# Fitting a minibinder to a mixed surface on a Flavobacterium Ig domain protein

The site on this putative Ig domain-containing protein from Flavobacterium posed a problem of mixed chemistry. Hydrophobic side chains lay among acids, lysines and exposed loop backbone, so a binder had to cover the oily surface without stranding the polar groups beside it. None of these binders was made or tested; their structures and binding effects were all computed.

Target sequence: ATNSGGSTTFVVSIEVIDVAPSDLSYPTPNVFTINDAIANLSPTVTGGAILEYGISPALPTGLLFNTTTGIISGTPTVLSAATDYTVTATNSGGSTTFVVSIEVIEVMSIDEIKKPAFVLYPNPFEQVLHIKHNFDYVNYTLYSTDGKLIRKGILEGQQILMPDLPSGMYLLQLESDYSSQLFKIIKGIK

Starting minibinder, with 66 residues and three helices: MSEAEQIEEIIRYAERLMRIVERAAKKNPEEGKRKLKAALKELYQLGKKFGVSKEQVLQIIRAVAN

Predicted starting complex, target first:
């Protein structure tokens, strides 16, 4: 049907109806760092020119969405688990959608990474408990769950061999010059 | 692949990446920061592949970086 207003112009006639949008796409998934400006996420789309872009739900605080261009930009200021956002591109011929995934994580400085740590594995362990650390020396103390001392010594390297320990739960204290931590460990049946 | 093997793979990769970060940081602190961001992203993705939490991946990184 043709539009017949009081104008001699056919600019608003059926000939100007755009091809419906299709094949909307964004880079996905996205993992951004809190407080760092992102590289812009720009859509690609097929069809006639887009009149409006929408997004739902609202982006994490600090990220911006341009309803004219569909561009996602800005600097996120909150942490966010990976969350799906549905973008809609609309023109006179119709609309199309795309789901973009965004996660915002914290990245630590080198100084924050140098905090002391112990990593114990596996849990449960069979005969060998591995203890990854970077201290010069470590004392260990092994207790039963009721607090009785079972074994005490200096950690030799990055592991403790306990083949004769009965299966069950124990408490392992690890001490260095910089930290003292108590771990619940499980000796497996096997 | 066992839990121990998964943790050891993350440890080995973390050791390699953190050596790169330290060398870069000696030359140029801004390059060190950039390399650290890349290393953390890669290690968190490897942890996700093995079902190892971000918290445990961070503890592994700390255990190798000291």
């Amino acid at each position: 049907a043709t539009n017949s207003g009081g104008s001699t112009t056919f600019v608003v006639s059926i000939e100007v109806i755009d091809v419906a949008p299709s094949d909307l796409s964004y880079p996905t998934p996205n993992v951004f760092t809190i407080n760092d400006a992102i590289a812009n996420l720009s859509p690609t789309v097929t069809g006639g020119a887009i009149l409006e872009y929408g997004i739902s739900p609202a982006l994490p605080t600090g990220l911006l969405f341009n309803t004219t261009t569909g561009i996602i930009s800005g600097t996120p200021t909150v942490l966010s688990a990976a969350t799906d956002y549905t973008v809609t591109a609309t023109n006179s011929g119709g609309s199309t959608t795309f789901v973009v995934s965004i996660e915002v994580i914290e990245v630590m400085s080198i100084d924050e990474i140098k905090k002391p740590a112990f990593v114990l594995y596996p849990n449960p362990f069979e005969q060998v408990l591995h203890i990854k650390h970077n201290f010069d020396y470590v004392n260990y103390t092994l207790y039963s769950t009721d607090g009785k001392l079972i074994r005490k010594g200096i950690l030799e390297g990055q592991q403790i061999l306990m083949p004769d320990l009965p299966s069950g739960m124990y408490l392992l204290q690890l001490e260095s010059d910089y930290s003292s931590q108590l771990f619940k460990i499980i000796k497996g049946i096997k | 692949m066992s839990e121990a093997e998964q943790i050891e793979e993350i440890i080995r990769y973390a050791e390699r990446l953190m050596r790169i970060v330290e060398r870069a940081a000696k030359k140029n602190p801004e390059e060190g920061k950039r390399k650290l961001k890349a290393a953390l992203k890669e290690l968190y993705q490897l942890g996700k592949k093995f079902g190892v939490s971000k918290e445990q991946v961070l503890q592994i990184i700390r255990a190798v970086a000291n």

Each mutant was built on the working design, meaning the best design up to that point.

## p.Arg62Leu

Relative to the starting design, p.Arg62Leu was predicted to bind worse, and it was dropped. In binder helix 3, Arg62 had hydrogen-bonded to the backbone of target Glu112 and lain against Ile113, Lys115 and Ala117, despite the like charge on Lys115. Leucine's side chain cannot donate that bond, which may have mattered, but the mutant could not be placed reliably enough to compare contacts.

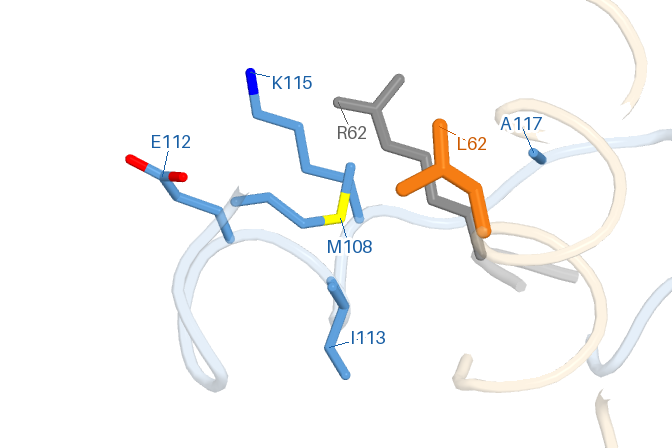
The p.Arg62Leu site, with the old side chain in gray, the new one in orange, and target residues including Glu112, Ile113 and Lys115 in blue. Each close-up shows one of several predicted models, with close polar atoms joined by dashes; some don't hold up in repeat predictions, and the text doesn't count them.

## p.Leu58Lys

Modelling suggested that p.Leu58Lys greatly enhanced recognition of the target, and this mutant became the working design. Both side chains rested on target Met108 from helix 3, so the local contact did not explain the gain. Elsewhere, binder Leu40 reached target Ile113, and binder Lys41 met target Val31 and hydrogen-bonded to its backbone. Binder Glu22 lost its salt bridge to target Lys114, while binder Leu36 left target Ser109 and Ile110. The binder may have settled into a more favorable position.

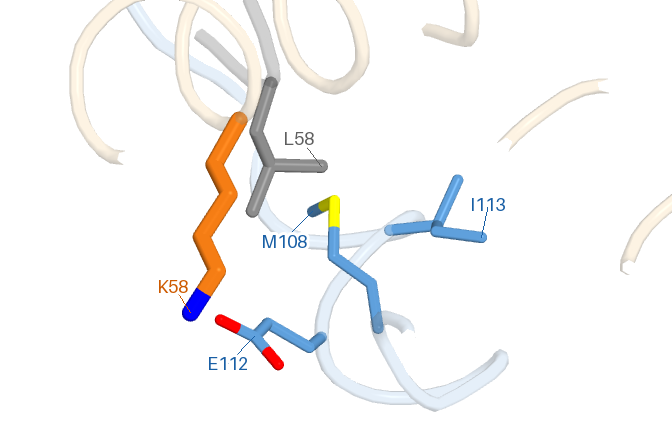
The p.Leu58Lys mutation beside target Met108, Glu112 and Ile113.

## p.Leu40Asp

For p.Leu40Asp, the computed call was no real difference, so leucine stayed. In helix 2, Leu40 had touched target Val107, Met108 and Ile113. Aspartate gave up Ile113 but hydrogen-bonded to the Met108 backbone, while binder Tyr44 traded target Val107 and Met108 for Glu103. The new bond may have been offset by the cost of putting a charge against hydrophobic side chains.

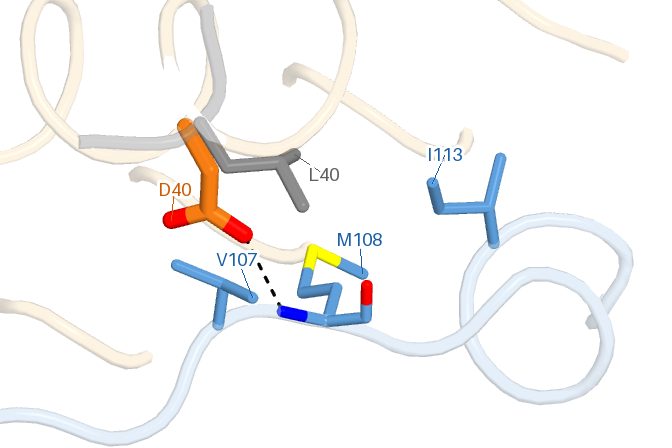
The p.Leu40Asp mutation with target Val107, Met108 and Ile113.

## p.Leu40Gln

After p.Leu40Gln, the binder was expected to bind tighter, and the mutation was carried forward. Like aspartate, glutamine contacted target Val107 and Met108 and bonded to the Met108 backbone, a bond that binder Tyr44 again lost. Among other shifts, binder Lys33 and Lys37 reached target Ile110 and Val107, respectively. A neutral amide plausibly satisfied the backbone without the cost of stripping water from a carboxylate.

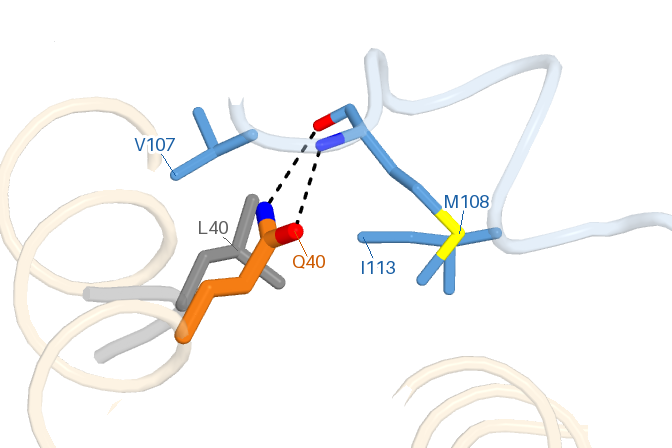
The p.Leu40Gln mutation beside target Val107, Met108 and Ile113.

## p.Ala4Gly + p.Leu36Asn + p.Ala63Val + p.Val64Leu

In silico, p.Ala4Gly + p.Leu36Asn + p.Ala63Val + p.Val64Leu sharply lowered affinity, and the set was discarded. Gly4 in helix 1 and Asn36 in helix 2 only grazed target Tyr121 and Ile113, respectively, where their predecessors had sat firmly. In helix 3, Val63 added target Ala117, Phe118 and His133 to its Lys132 contact, and position 64 stayed peripheral. Lost packing, or the poorer helix-forming tendency of glycine and asparagine, could explain the decline, but no mutation was isolated.

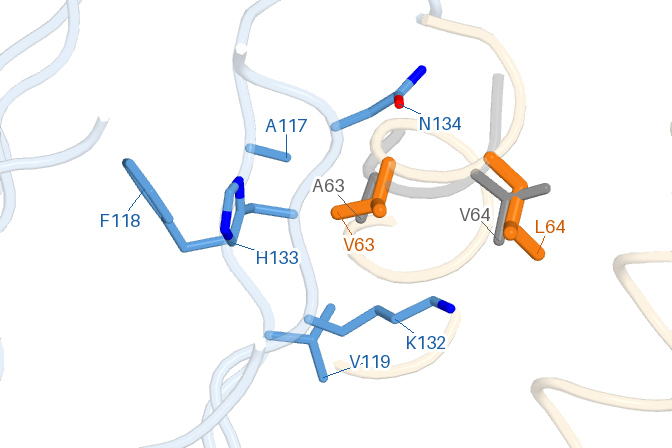
The p.Ala63Val + p.Val64Leu pair with target residues including Ala117, Phe118, Lys132 and His133.

## p.Asn66Gln

The p.Asn66Gln mutant's predicted binding was on par with that of the working design, which was retained. At the binder's C-terminus, Asn66 had hydrogen-bonded to the backbone of target Ile113, Lys114 and Lys115, and through its own backbone to Asn134. Glutamine merely brushed Asn134. Bonds made by an exposed chain end may have offered little advantage over bonds to water.

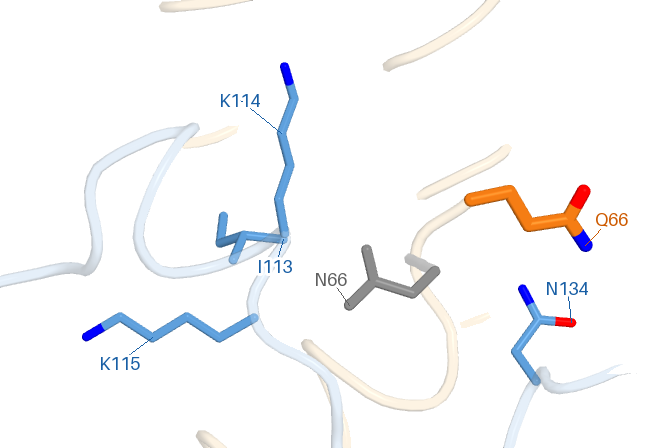
The p.Asn66Gln mutation with target Ile113, Lys114, Lys115 and Asn134.

## p.Glu15Arg

Relative to the working design, p.Glu15Arg was predicted to bind far worse and was rejected. Glu15 in helix 1 had formed a salt bridge with target Lys132. Arginine put a positive charge beside that lysine, probably turning attraction into repulsion. Binder Lys37 and Tyr44 also lost contact with target Val107.

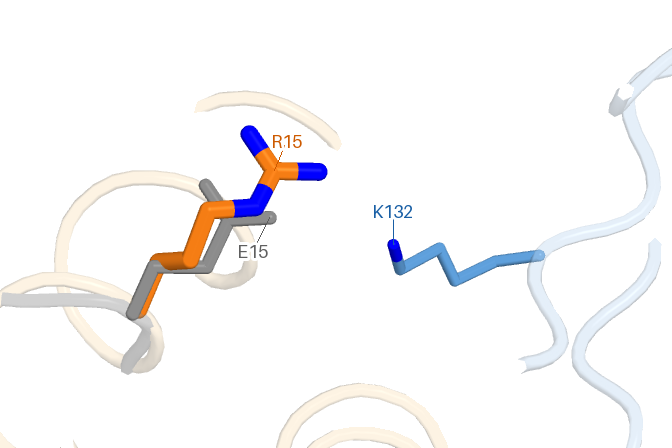
The p.Glu15Arg mutation next to target Lys132.

## p.Glu15Lys

Modelling suggested that p.Glu15Lys severely hindered recognition of the target, so glutamate remained. Lysine likewise replaced the salt bridge with a like charge near target Lys132. Two differently shaped bases fared similarly, pointing to charge as the likely cause.

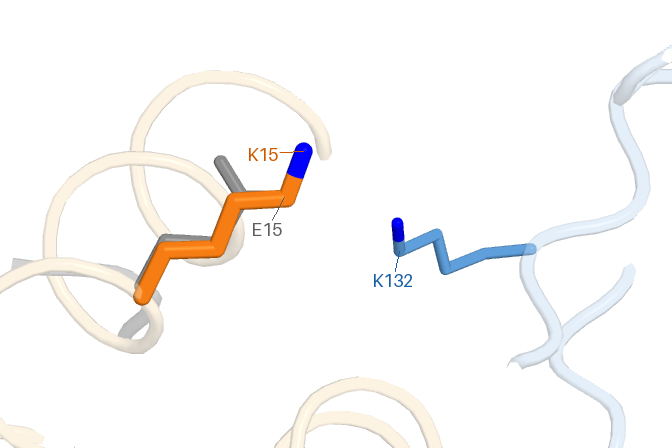
The p.Glu15Lys mutation next to target Lys132.

## p.Ala4Leu

The computed call on p.Ala4Leu was essentially no change, and it was not adopted. Ala4, near the start of helix 1, had leaned on target Tyr121. Leucine kept that contact and extended to target His130, but the additional surface apparently contributed little.

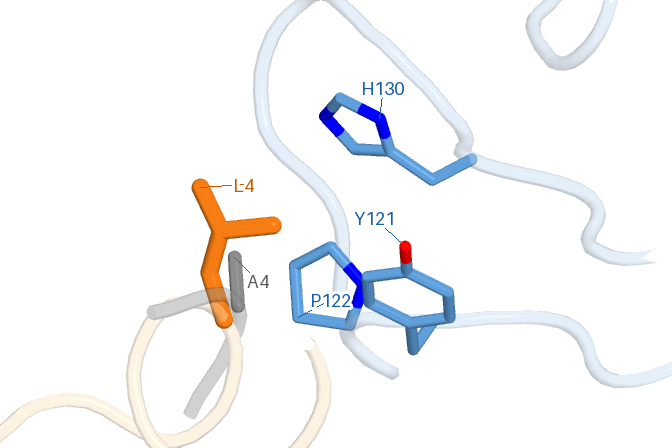
The p.Ala4Leu mutation with target Tyr121, Pro122 and His130.

## p.Ala4Glu

After p.Ala4Glu, the binder was expected to bind much as before, and alanine stayed. Glutamate touched target Tyr121 and His130 and hydrogen-bonded to the histidine. Tolerance of both an acid and a hydrophobe suggested a partly solvated position at the interface edge.

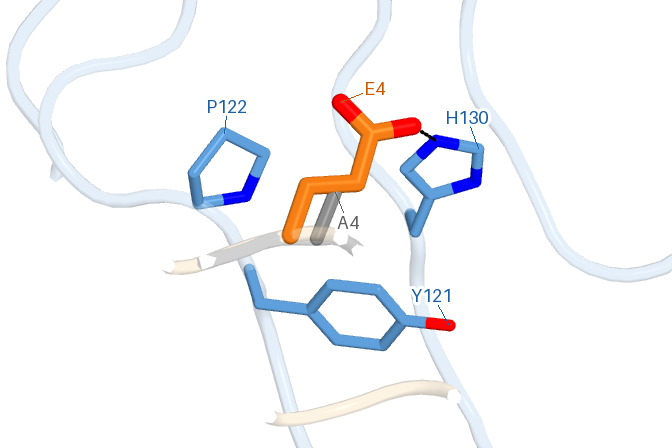
The p.Ala4Glu mutation beside target Tyr121, Pro122 and His130.

## p.Arg62Glu

In silico, p.Arg62Glu greatly lowered affinity, so arginine was kept. Binder Arg62 had spanned target Met108, Ile113 and Ala117 while bonding to the Glu112 backbone. Glutamate retained only Met108. Together with the leucine mutant, this suggested that arginine's reach and hydrogen-bond donation mattered, and an acid near target Glu112 may have added repulsion.

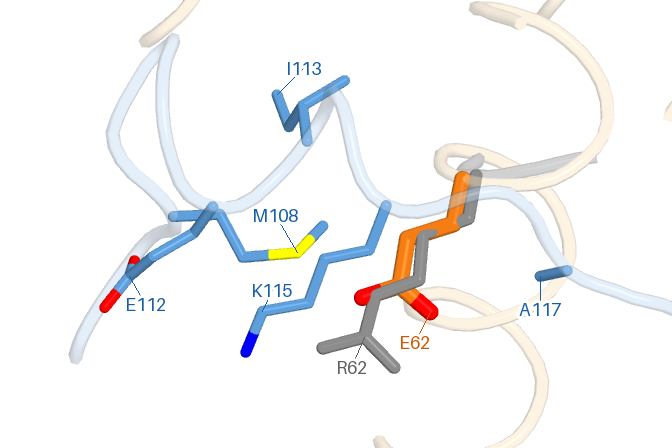
The p.Arg62Glu mutation with target Met108, Glu112, Ile113, Lys115 and Ala117.

## p.Ala4Val + p.Ile7Leu + p.Ile11Met + p.Asn66Val

For p.Ala4Val + p.Ile7Leu + p.Ile11Met + p.Asn66Val, predicted binding was weaker than that of the working design, and the set was dropped. All three new helix 1 residues still touched target Tyr121, with Val4 adding target Pro122 and Met11 adding target Val119. Val66 lost the terminal hydrogen bonds, and binder Lys37 and Tyr44 left target Val107. These contacts did not reveal which mutation was responsible.

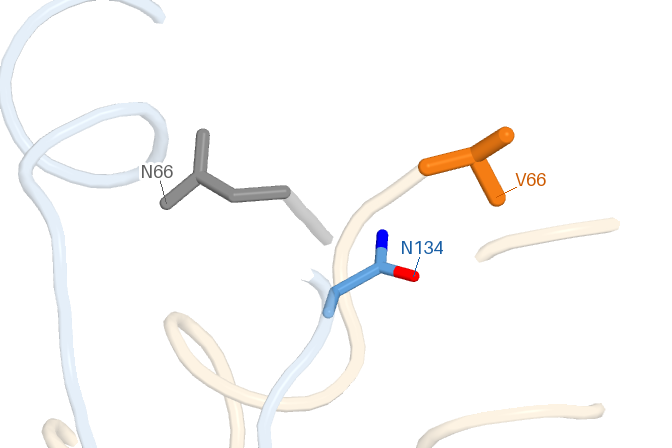
The p.Asn66Val mutation near target Asn134, with the old binder superimposed on the new pose.

## p.Ala4Thr + p.Gln59Asn + p.Ala63Val + p.Asn66Gln

Relative to the working design, p.Ala4Thr + p.Gln59Asn + p.Ala63Val + p.Asn66Gln was predicted to bind better, and all four were carried forward. In helix 3, Asn59 settled against target Ala117, which glutamine had only skimmed, and Val63 added target Ala117 and His133 while keeping Lys132. Thr4 stayed on target Tyr121, and Gln66 gave up the terminal bonds. Binder Glu3 and Glu8 gained hydrogen bonds to the target's Asn123 backbone and Tyr121, respectively.

Closer packing around Ala117 was a plausible explanation, since p.Asn66Gln alone had been neutral. However, Val63 had also appeared in a much poorer combination, and no single mutation could be credited.

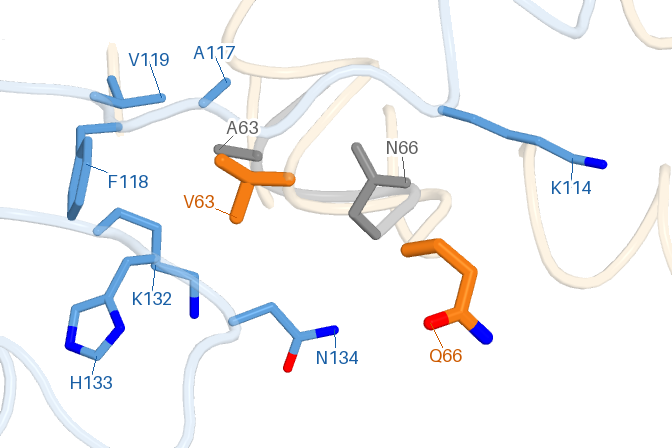
The p.Ala63Val + p.Asn66Gln pair with target residues including Ala117, Lys132, His133 and Asn134.

## p.Ile11Leu

Modelling suggested that p.Ile11Leu hardly affected recognition of the target, and isoleucine remained. Both isomers lay against target Tyr121 and Lys132 from helix 1, so the placement of the side-chain branch seemed unimportant here.

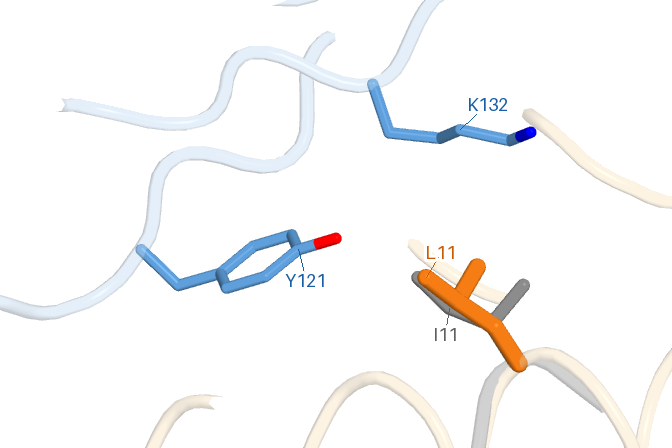
The p.Ile11Leu mutation with target Tyr121 and Lys132.

## p.Thr4Val

For p.Thr4Val, the computed call was no appreciable difference, so threonine stayed. Exchanging the hydroxyl for a methyl preserved contact with target Tyr121 and added Pro122 and His130. As with leucine and glutamate at this position, extra contact brought no evident benefit.

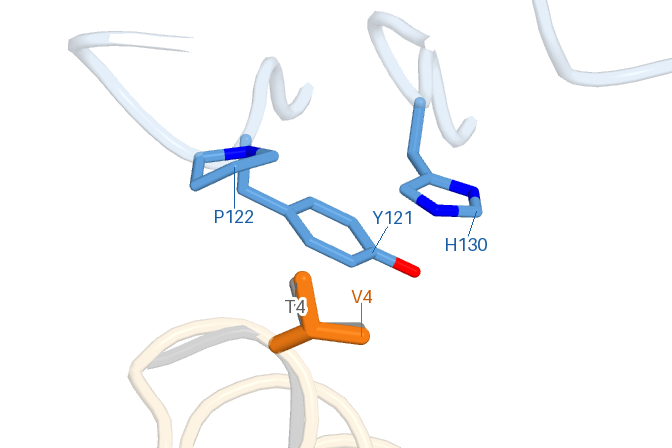
The p.Thr4Val mutation with target Tyr121, Pro122 and His130.

## p.Ala4Thr + p.Leu40Gln + p.Leu58Lys + p.Gln59Asn + p.Ala63Val + p.Asn66Gln

The best design overall carried these six mutations. It was predicted to bind far better than the starting design, with a confidently modelled interface.

Final sequence: MSETEQIEEIIRYAERLMRIVERAAKKNPEEGKRKLKAAQKELYQLGKKFGVSKEQVKNIIRVVAQ

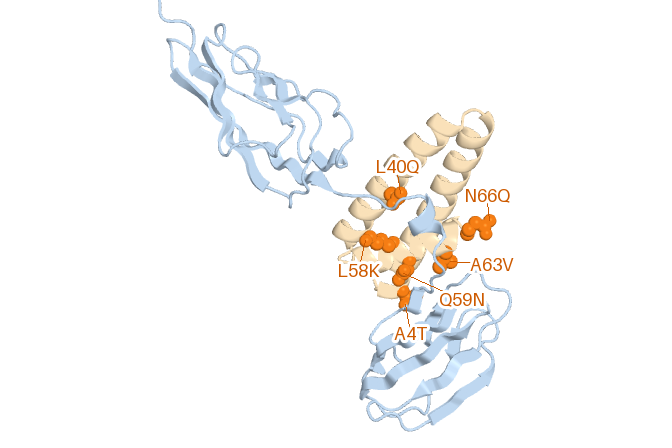
The final complex, with the target in pale blue, the binder in pale orange, and side chains that differ from the start as orange spheres.

## What the predictions favored

The predictions favored long side chains with polar ends around target residues 107 to 113. These were Lys58, which brought the largest gain, Gln40, a neutral partner for the target backbone, and Arg62, a far-reaching hydrogen-bond donor. Binder Leu36, Tyr44 and Ile61 supplied hydrophobic contact alongside them. Compact Asn59 and Val63 against target Ala117 were favored only as part of a combination.

On helix 1, aliphatic residues at positions 7 and 11 covered target Tyr121, and position 11 accepted either isoleucine or leucine. Glutamate was preferred to a base at position 15, although its salt bridge to target Lys132 was not among the final design's contacts.

The predictions argued against positive charge at binder position 15 and against leucine or glutamate at 62. Gly4 and Asn36 were suspect but never tried alone. Single mutations at positions 4 and 66 changed contacts with little effect on predicted binding.